Substitutions in a minibinder against a DUF3168 domain-containing protein

The starting design was a 64-residue minibinder that laid two helices against a DUF3168 domain-containing protein from Gammaproteobacteria. All structures and binding effects described here came from computational prediction, and none from laboratory measurement.

Target sequence: MSSPRESLRAAVGACLQRISRAGGYQTDAGNSLTLEPGQVDEDATAVLTVLVAKQQRASESALTRTHRLTTLVIVAKVPAPLDTAQSQLDALVSDIELAMADQQFRYPHGIQFPQYVSMEPVKPEAGMSWIGALLTYQTHIPIT

Starting binder sequence: MASEEELIRRKREELERELQEYLEENADQFDDEEGREALFAFLDQLKNKLRIFIIAVRFFSSDQ

The two are predicted to dock like this:
Amino acid sequence: MSSPRESLRAAVGACLQRISRAGGYQTDAGNSLTLEPGQVDEDATAVLTVLVAKQQRASESALTRTHRLTTLVIVAKVPAPLDTAQSQLDALVSDIELAMADQQFRYPHGIQFPQYVSMEPVKPEAGMSWIGALLTYQTHIPIT
Amino acid sequence: MASEEELIRRKREELERELQEYLEENADQFDDEEGREALFAFLDQLKNKLRIFIIAVRFFSSDQ
């Protein structure tokens, strides 16, 4: 039985793995997702990962004994210096937002459908081989 | 490596500016416990943002 945080990461990973051109998206980024980003140097092609950034007391009193308000961050990167790196990042962010907004995707029991919070682009000043984005979502997940 | 350190430094400076703005906008609220609790929560939020940003930069820079 997976821990609640692992179940959340796996479910969001599965949601994002639907991102493929064959699935109607602009990119194939779902084929290059890892849930173990500390080992990314062994997987040179990973462009997506999912992190649990924070857990807090539930925002509703009815949930404080059974759930935690959980902040997650989707980390996305695009190789640079591609001529079209900005367009590729824009497409990737749009694909993530589309996949995450799909109300038909079913999360495990007790996991609230994640709600969009923000997107922050990350562009190195010079000489780096990538540009990226951080997309933040929030959800209530069970403690068990 | 120097570029990673620069990204992290710029992010830290950005968060310090956010803290300064928060302190200036809320300066009259720190005399009571509720205002001080809100400040500590804001500080904790900023520290967490920096931690996640550092992890993300490492992910971005892997294999390069």

The binder's second helix lay across the target's strands, running from a salt bridge with target K54, past A53 and V73, to the surface around V75, K77 and W130. The first helix met the stretch from target E120 to W130, mixing nonpolar and charged contacts. Each variant was made from the working design, the best one so far, and compared with it. Substitutions always refer to binder residues.

The first variant was E6G/K11I/N48H/F53Q. Binder E6 had sat near the like charge of target E125, K11 had formed a salt bridge with E120, N48 had hydrogen-bonded to the A53 backbone, and F53 had rested on V122. Predicted binding by this variant trailed that of the working design by a wide margin, and no reliable pose emerged. Losing a charge pair and an aromatic contact may have contributed, as may a helix-loosening glycine, but the effects could not be separated.

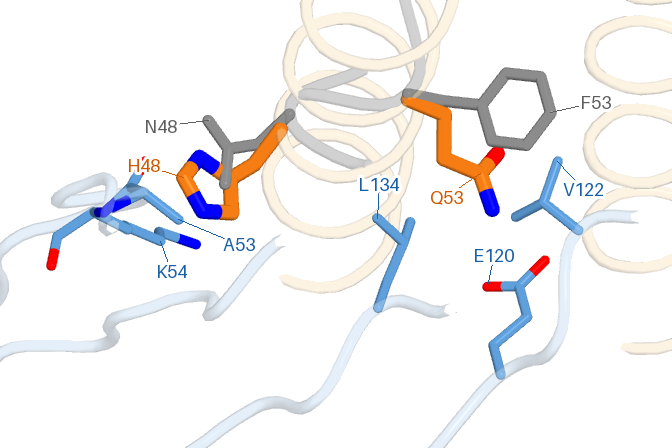
N48H and F53Q laid onto the earlier design's pose near target A53, K54, E120, V122 and L134, with old side chains gray, new ones orange and target residues blue. These views use one predicted model apiece and draw its polar contacts as dashes; the text follows the consensus of the predictions, so the two can differ.

In S3D/R10Y/I52M/S61A, the original S3 had touched target M128, R10 had grazed K123 through E125, I52 had lain against A53 and V73, and S61 had hydrogen-bonded to W130. The prediction was that these changes left the binder holding the target far less tightly. Its placement became uncertain. Alanine could not supply the serine's hydroxyl, which was one possible cost among several.

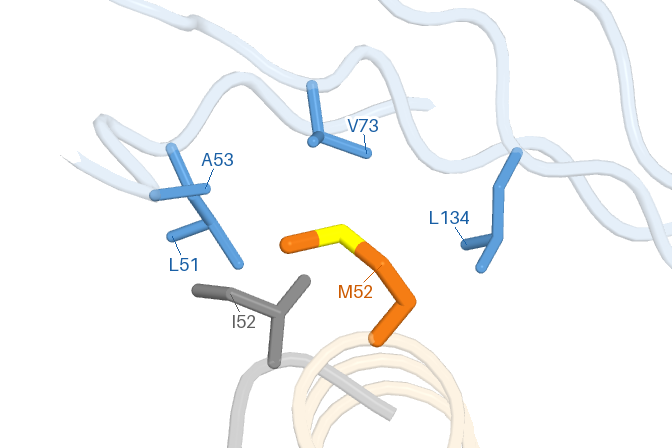
I52M with target L51, A53, V73 and L134.

D63W replaced an aspartate in the binder's tail that had rested on target A44. The prediction classed it as affinity-reducing. The tryptophan reached target V47, K77, V78 and P79, but the hydrogen bond from binder S61 to W130 disappeared. Accommodating the large ring may have pulled the end of the helix out of position.

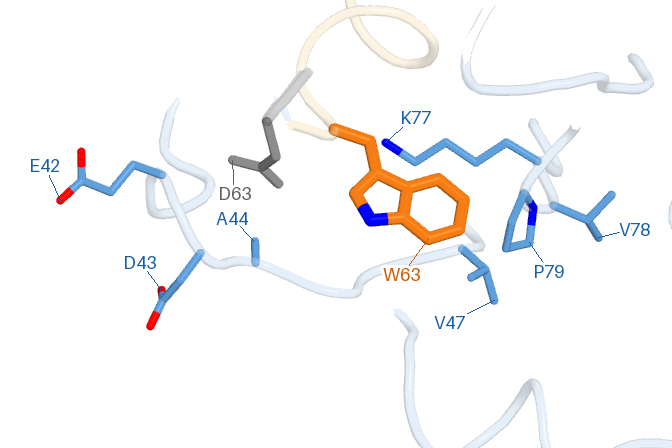
D63W with target E42, D43, A44, V47, K77, V78 and P79.

F59T changed a phenylalanine that had nestled against target A46 through T49, V75 and K77, with a backbone hydrogen bond to K77. With this substitution, predicted affinity fell steeply. The model could not place the binder with confidence, plausibly because threonine was too small to cover that broad surface.

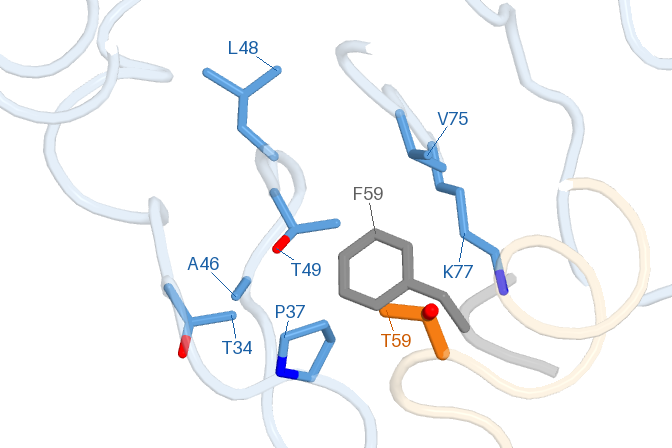
F59T with target T34, P37, A46, L48, T49, V75 and K77.

F59W put a larger aromatic ring on the same patch around target V47 and V75. Computed binding trailed that of the working design, though by less than with threonine. No dependable pose was found. Aromatic character may have preserved some of the fit, while the indole's shape suited the site less well.

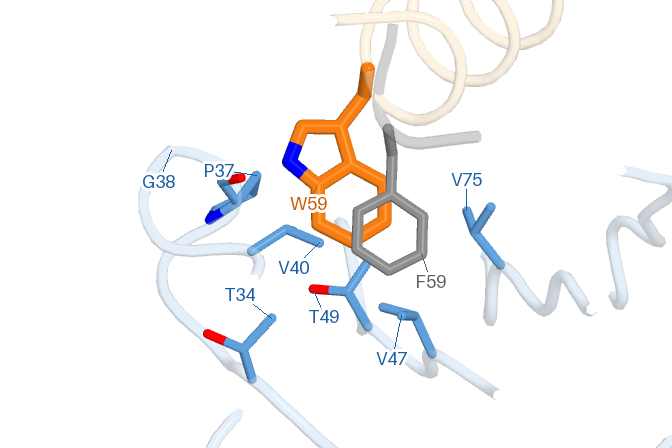
F59W with target T34, P37, G38, V40, V47, T49 and V75.

K11H/D44N/N48H/S62K altered the binder's salt-bridge partners for target E120 and K54, the asparagine bonded to the A53 backbone, and a serine that had brushed K77. By the model's estimate, the binder probably held the target much more loosely, and its position was unresolved. Giving up both charge pairs while placing a lysine near K77 could explain this, although no change was tested alone.

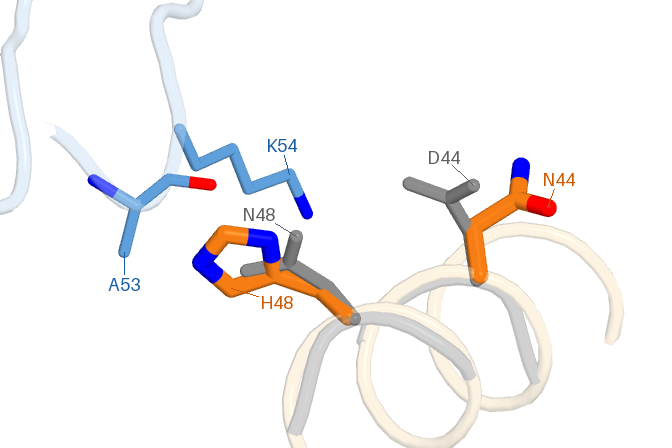
N48H and D44N laid onto the earlier design's pose, with target A53 and K54.

F59E introduced an acid where the phenyl ring had met target V47, V75 and K77. It was classed as strongly affinity-reducing in the prediction, with no trustworthy pose. Any attraction to K77 apparently failed to offset putting a carboxylate on a largely nonpolar surface.

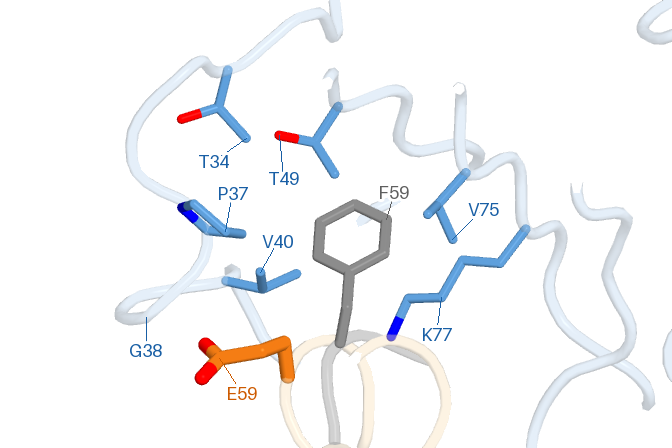
F59E with target T34, P37, G38, V40, T49, V75 and K77.

S3D/I55M/F59N/F60I changed the serine at target M128, the isoleucine on L51 and both neighboring phenylalanines. Binder F60 had lain against target V75, K77, V122, W130, G132 and L134. Expected affinity dropped sharply, and the binder had no well-defined position. Replacing both rings likely disrupted much of the nonpolar interface, though the individual costs were unknown.

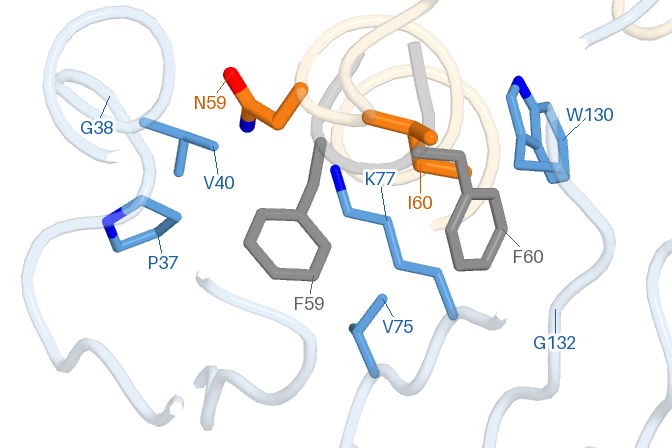
F60I and F59N laid onto the earlier design's pose, with target P37, G38, V40, V75, K77, W130 and G132.

I55L exchanged the isoleucine resting on target L51 for its isomer. Modelled binding fell far short of the working design's, and no reliable pose remained. That modest contact did not explain so large a response to so conservative a change.

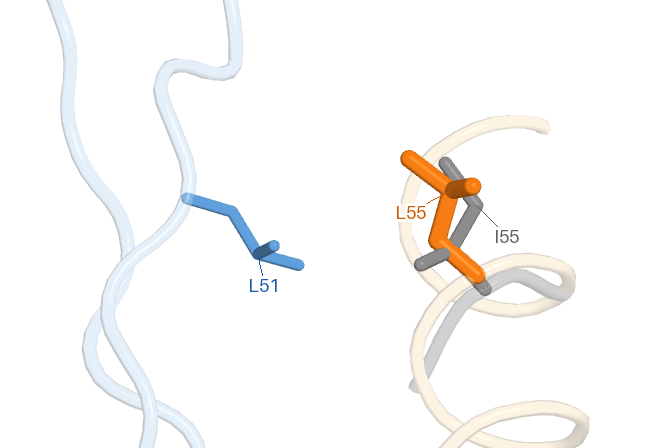
I55L with target L51.

F60I, now alone, replaced the ring that had spanned target V75, V122 and W130. The prediction suggested a binder that gripped the target far less tightly and could not be placed securely. Isoleucine was still hydrophobic, but its short, beta-branched side chain may have lacked the reach this site needed.

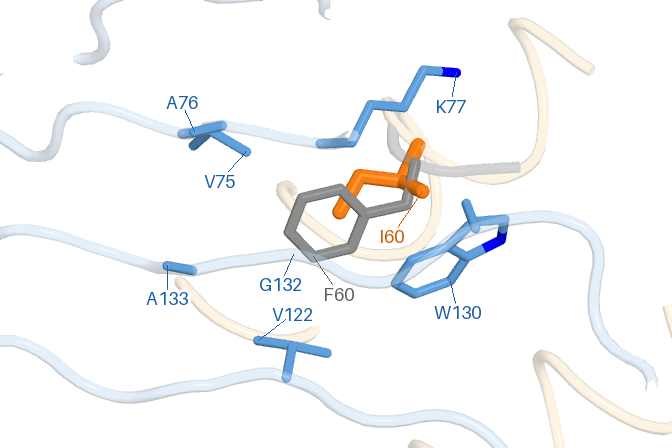
F60I with target V75, A76, K77, V122, W130, G132 and A133.

L7I/I52N/F59R/S61D changed the leucine on target P124 and W130, the isoleucine on A53 and V73, the phenylalanine beside V47, and the serine bonded to W130. The model put this combination among the strongly affinity-reducing ones and gave no firm pose. An arginine near target K77 was a plausible liability, but the other substitutions could also have mattered.

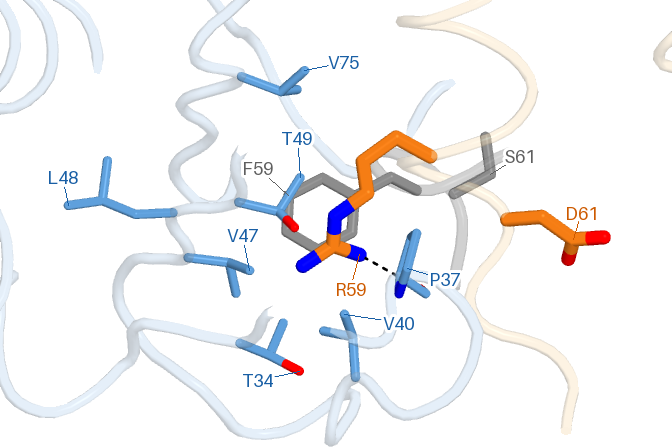
F59R and S61D with target T34, P37, V40, V47, L48, T49 and V75.

F59Y added only a hydroxyl to the ring lying against target A46 through T49. With it, computed affinity declined steeply and the pose became uncertain. The site may have offered neither room nor a partner for a polar group at the ring's tip.

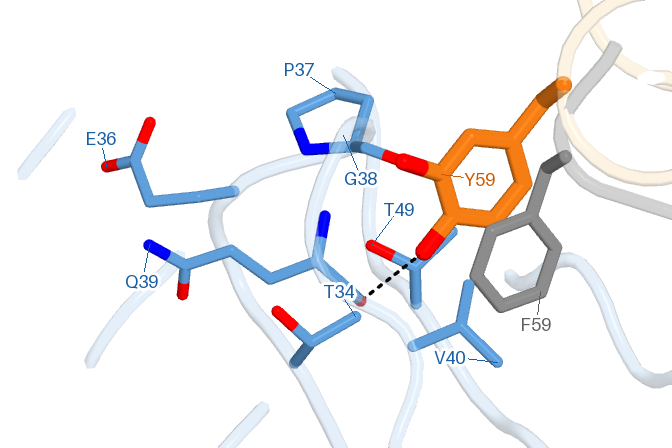
F59Y with target T34, E36, P37, G38, Q39, V40 and T49.

F59K placed a flexible, positive side chain where the phenylalanine had contacted target V75 and K77. Predicted binding lagged far behind that of the working design, again without a settled pose. Since glutamate had also fared badly, the loss of the nonpolar ring probably mattered more than the sign of the charge.

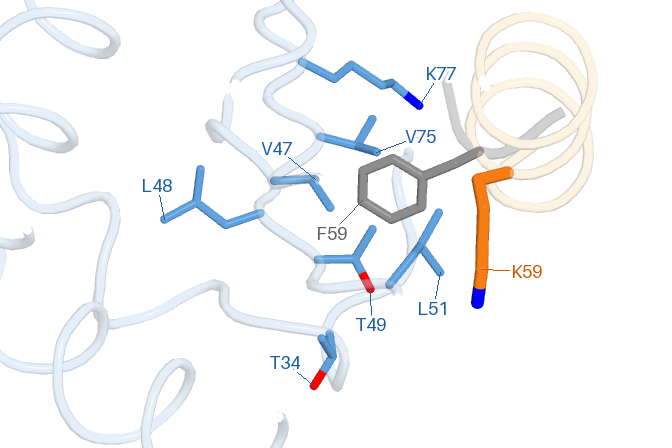
F59K with target T34, V47, L48, T49, L51, V75 and K77.

E4M replaced a glutamate that had only skimmed target M128. According to the model, it probably loosened binding. The methionine found no lasting partner, binder N48 and S61 lost their hydrogen bonds, and F59 no longer packed against target K77. These distant losses hinted at a shifted pose, for which the local contacts offered no explanation.

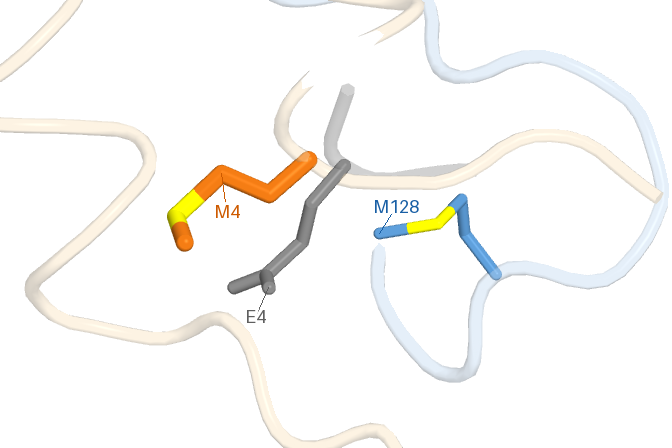
E4M with target M128.

F60M put a methionine in place of the ring contacting target V75, K77, V122, W130, G132 and L134. The prediction classed it as affinity-enhancing, and it became the working design. Methionine kept those contacts except L134 and added a backbone hydrogen bond to W130, while binder F59 gained contact with T34. Unlike isoleucine, a long, unbranched chain could presumably reach across the site, and its flexibility may have let the helix settle more favorably than the ring had.

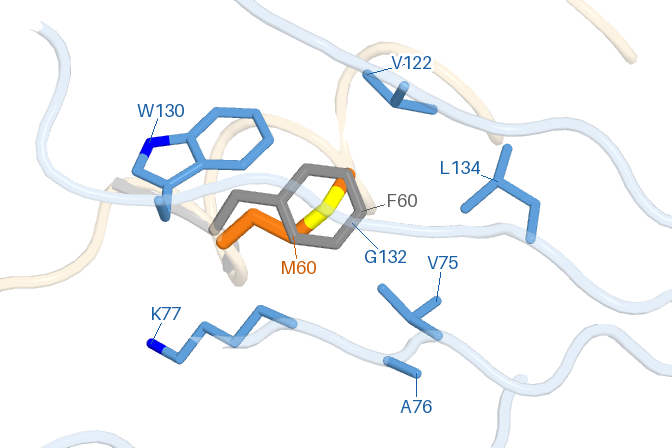
F60M with target V75, A76, K77, V122, W130, G132 and L134.

E6Q neutralized a glutamate that, in the F60M design, had no persistent contact with the target. Predicted affinity stayed about where it was, and the substitution was not kept. The glutamine touched target E125 and binder L7 gained contact with M128, but these peripheral additions evidently counted for little.

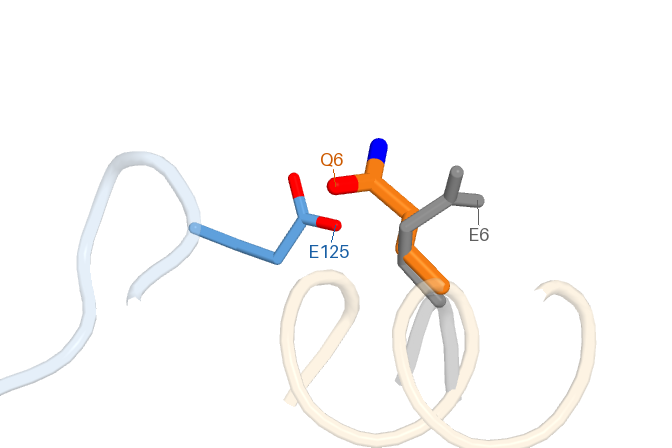
E6Q with target E125.

N48A/I52T/I55Q/Q64N changed the asparagine bonded to the target A53 backbone, the isoleucines on A53, V73 and L51, and a terminal glutamine loosely near D43, A44 and K77. Predicted binding by this variant surpassed that of the working design, and all four substitutions were carried forward with F60M. Binder A48 rested on target K54, T52 retained A53 and V73, Q55 only grazed L51, and N64 brushed A44. F59 lost its contact with T34. Threonine preserved isoleucine's beta-branching and alanine favors helices, either of which may have helped, but no substitution could be credited alone. The contacts did not reveal why glutamine was tolerated at position 55 here when leucine had fared so poorly.

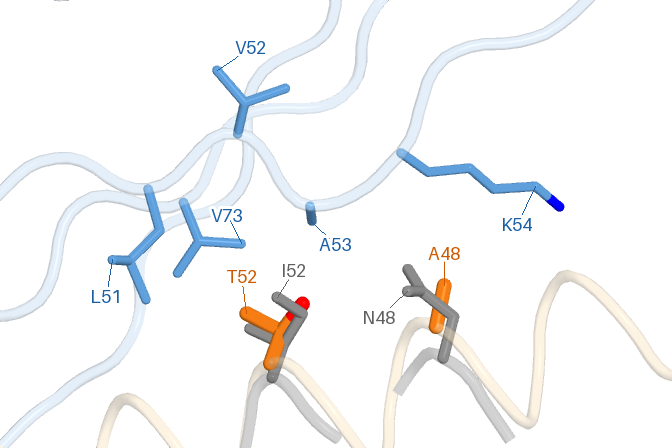
I52T and N48A with target L51, V52, A53, K54 and V73.

L7F/K11R/F59W/S61G altered the leucine on target V122, P124 and W130, the lysine paired with E120, the phenylalanine now spanning D43 to K77, and the serine bonded to W130. The model indicated that this left the binder attached far less tightly, so the working design stood. Binder F7 spread onto target K123, E125 and M128, R11 kept the salt bridge, and W59 reached T34 and P37. However, G61 gave up the hydrogen bond, S3 left M128, and A56 left L134. The larger rings may have displaced the helices, consistent with the earlier F59W result, and glycine may have weakened the helix end.

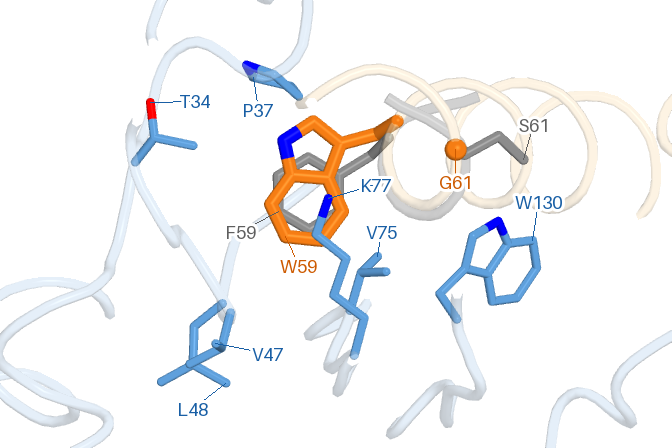
F59W and S61G with target T34, P37, V47, L48, V75, K77 and W130.

R10K replaced an arginine that had made only glancing contact with target E125. The prediction rated it affinity-neutral, and it was not adopted. The lysine formed a salt bridge with E125, and binder D63 formed another with K77. Such pairs at the rim were probably too exposed to water to add much.

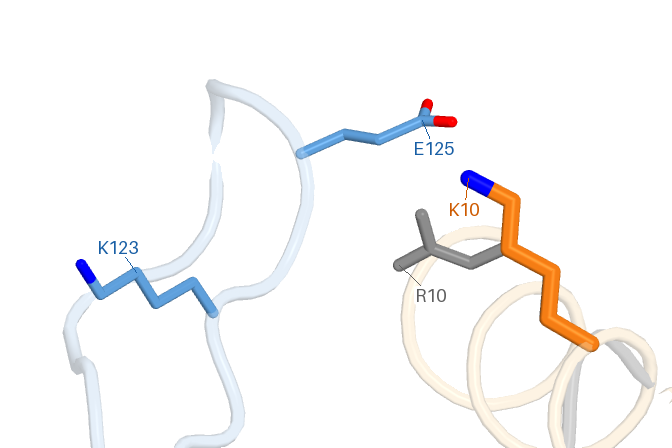
R10K with target K123 and E125.

The best design overall carried N48A/I52T/I55Q/F60M/Q64N. Its predicted binding was far better than that of the starting design, and its interface was modelled with confidence.

Final binder sequence: MASEEELIRRKREELERELQEYLEENADQFDDEEGREALFAFLDQLKAKLRTFIQAVRFMSSDN

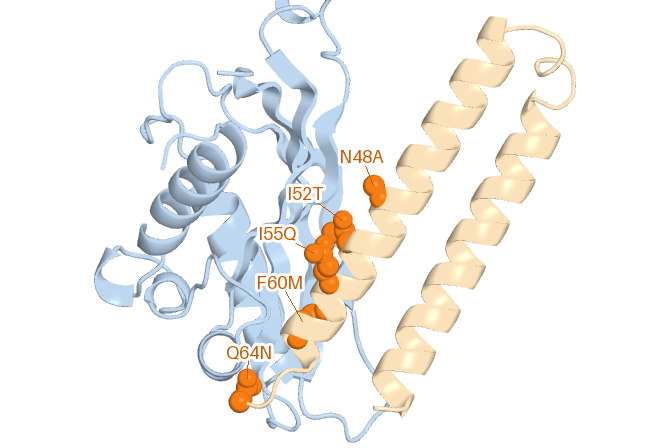
The whole final complex, with the target pale blue, the binder pale orange and the side chains that differ from the start shown as orange spheres.

The predictions favored an interface centered on binder positions 59 and 60. Position 59 called for phenylalanine against target A46 through T49, V75 and K77, since every smaller, charged or larger replacement tested alone did worse. Position 60 favored a long, flexible, nonpolar side chain between target V75, V122 and W130, with methionine ahead of phenylalanine and isoleucine far behind. Serine at 61 supplied a hydrogen bond to W130 that was missing from several poorer variants, although its contribution was never isolated.

Farther along the second helix, the favored design had small residues at 48, 52 and 56 facing target K54, A53, V73, V75 and L134, and glutamine at 55. It also retained R51 at the A53 backbone and F53 on V122, while the first helix kept L7 on V122, P124 and W130, and K11 paired with E120. The predictions argued against leucine at 55, methionine at 4 and tryptophan at 63, and gave no reward for extra contacts around target E125. They favored a close fit at the nonpolar center over added bulk or charge pairs at the edges.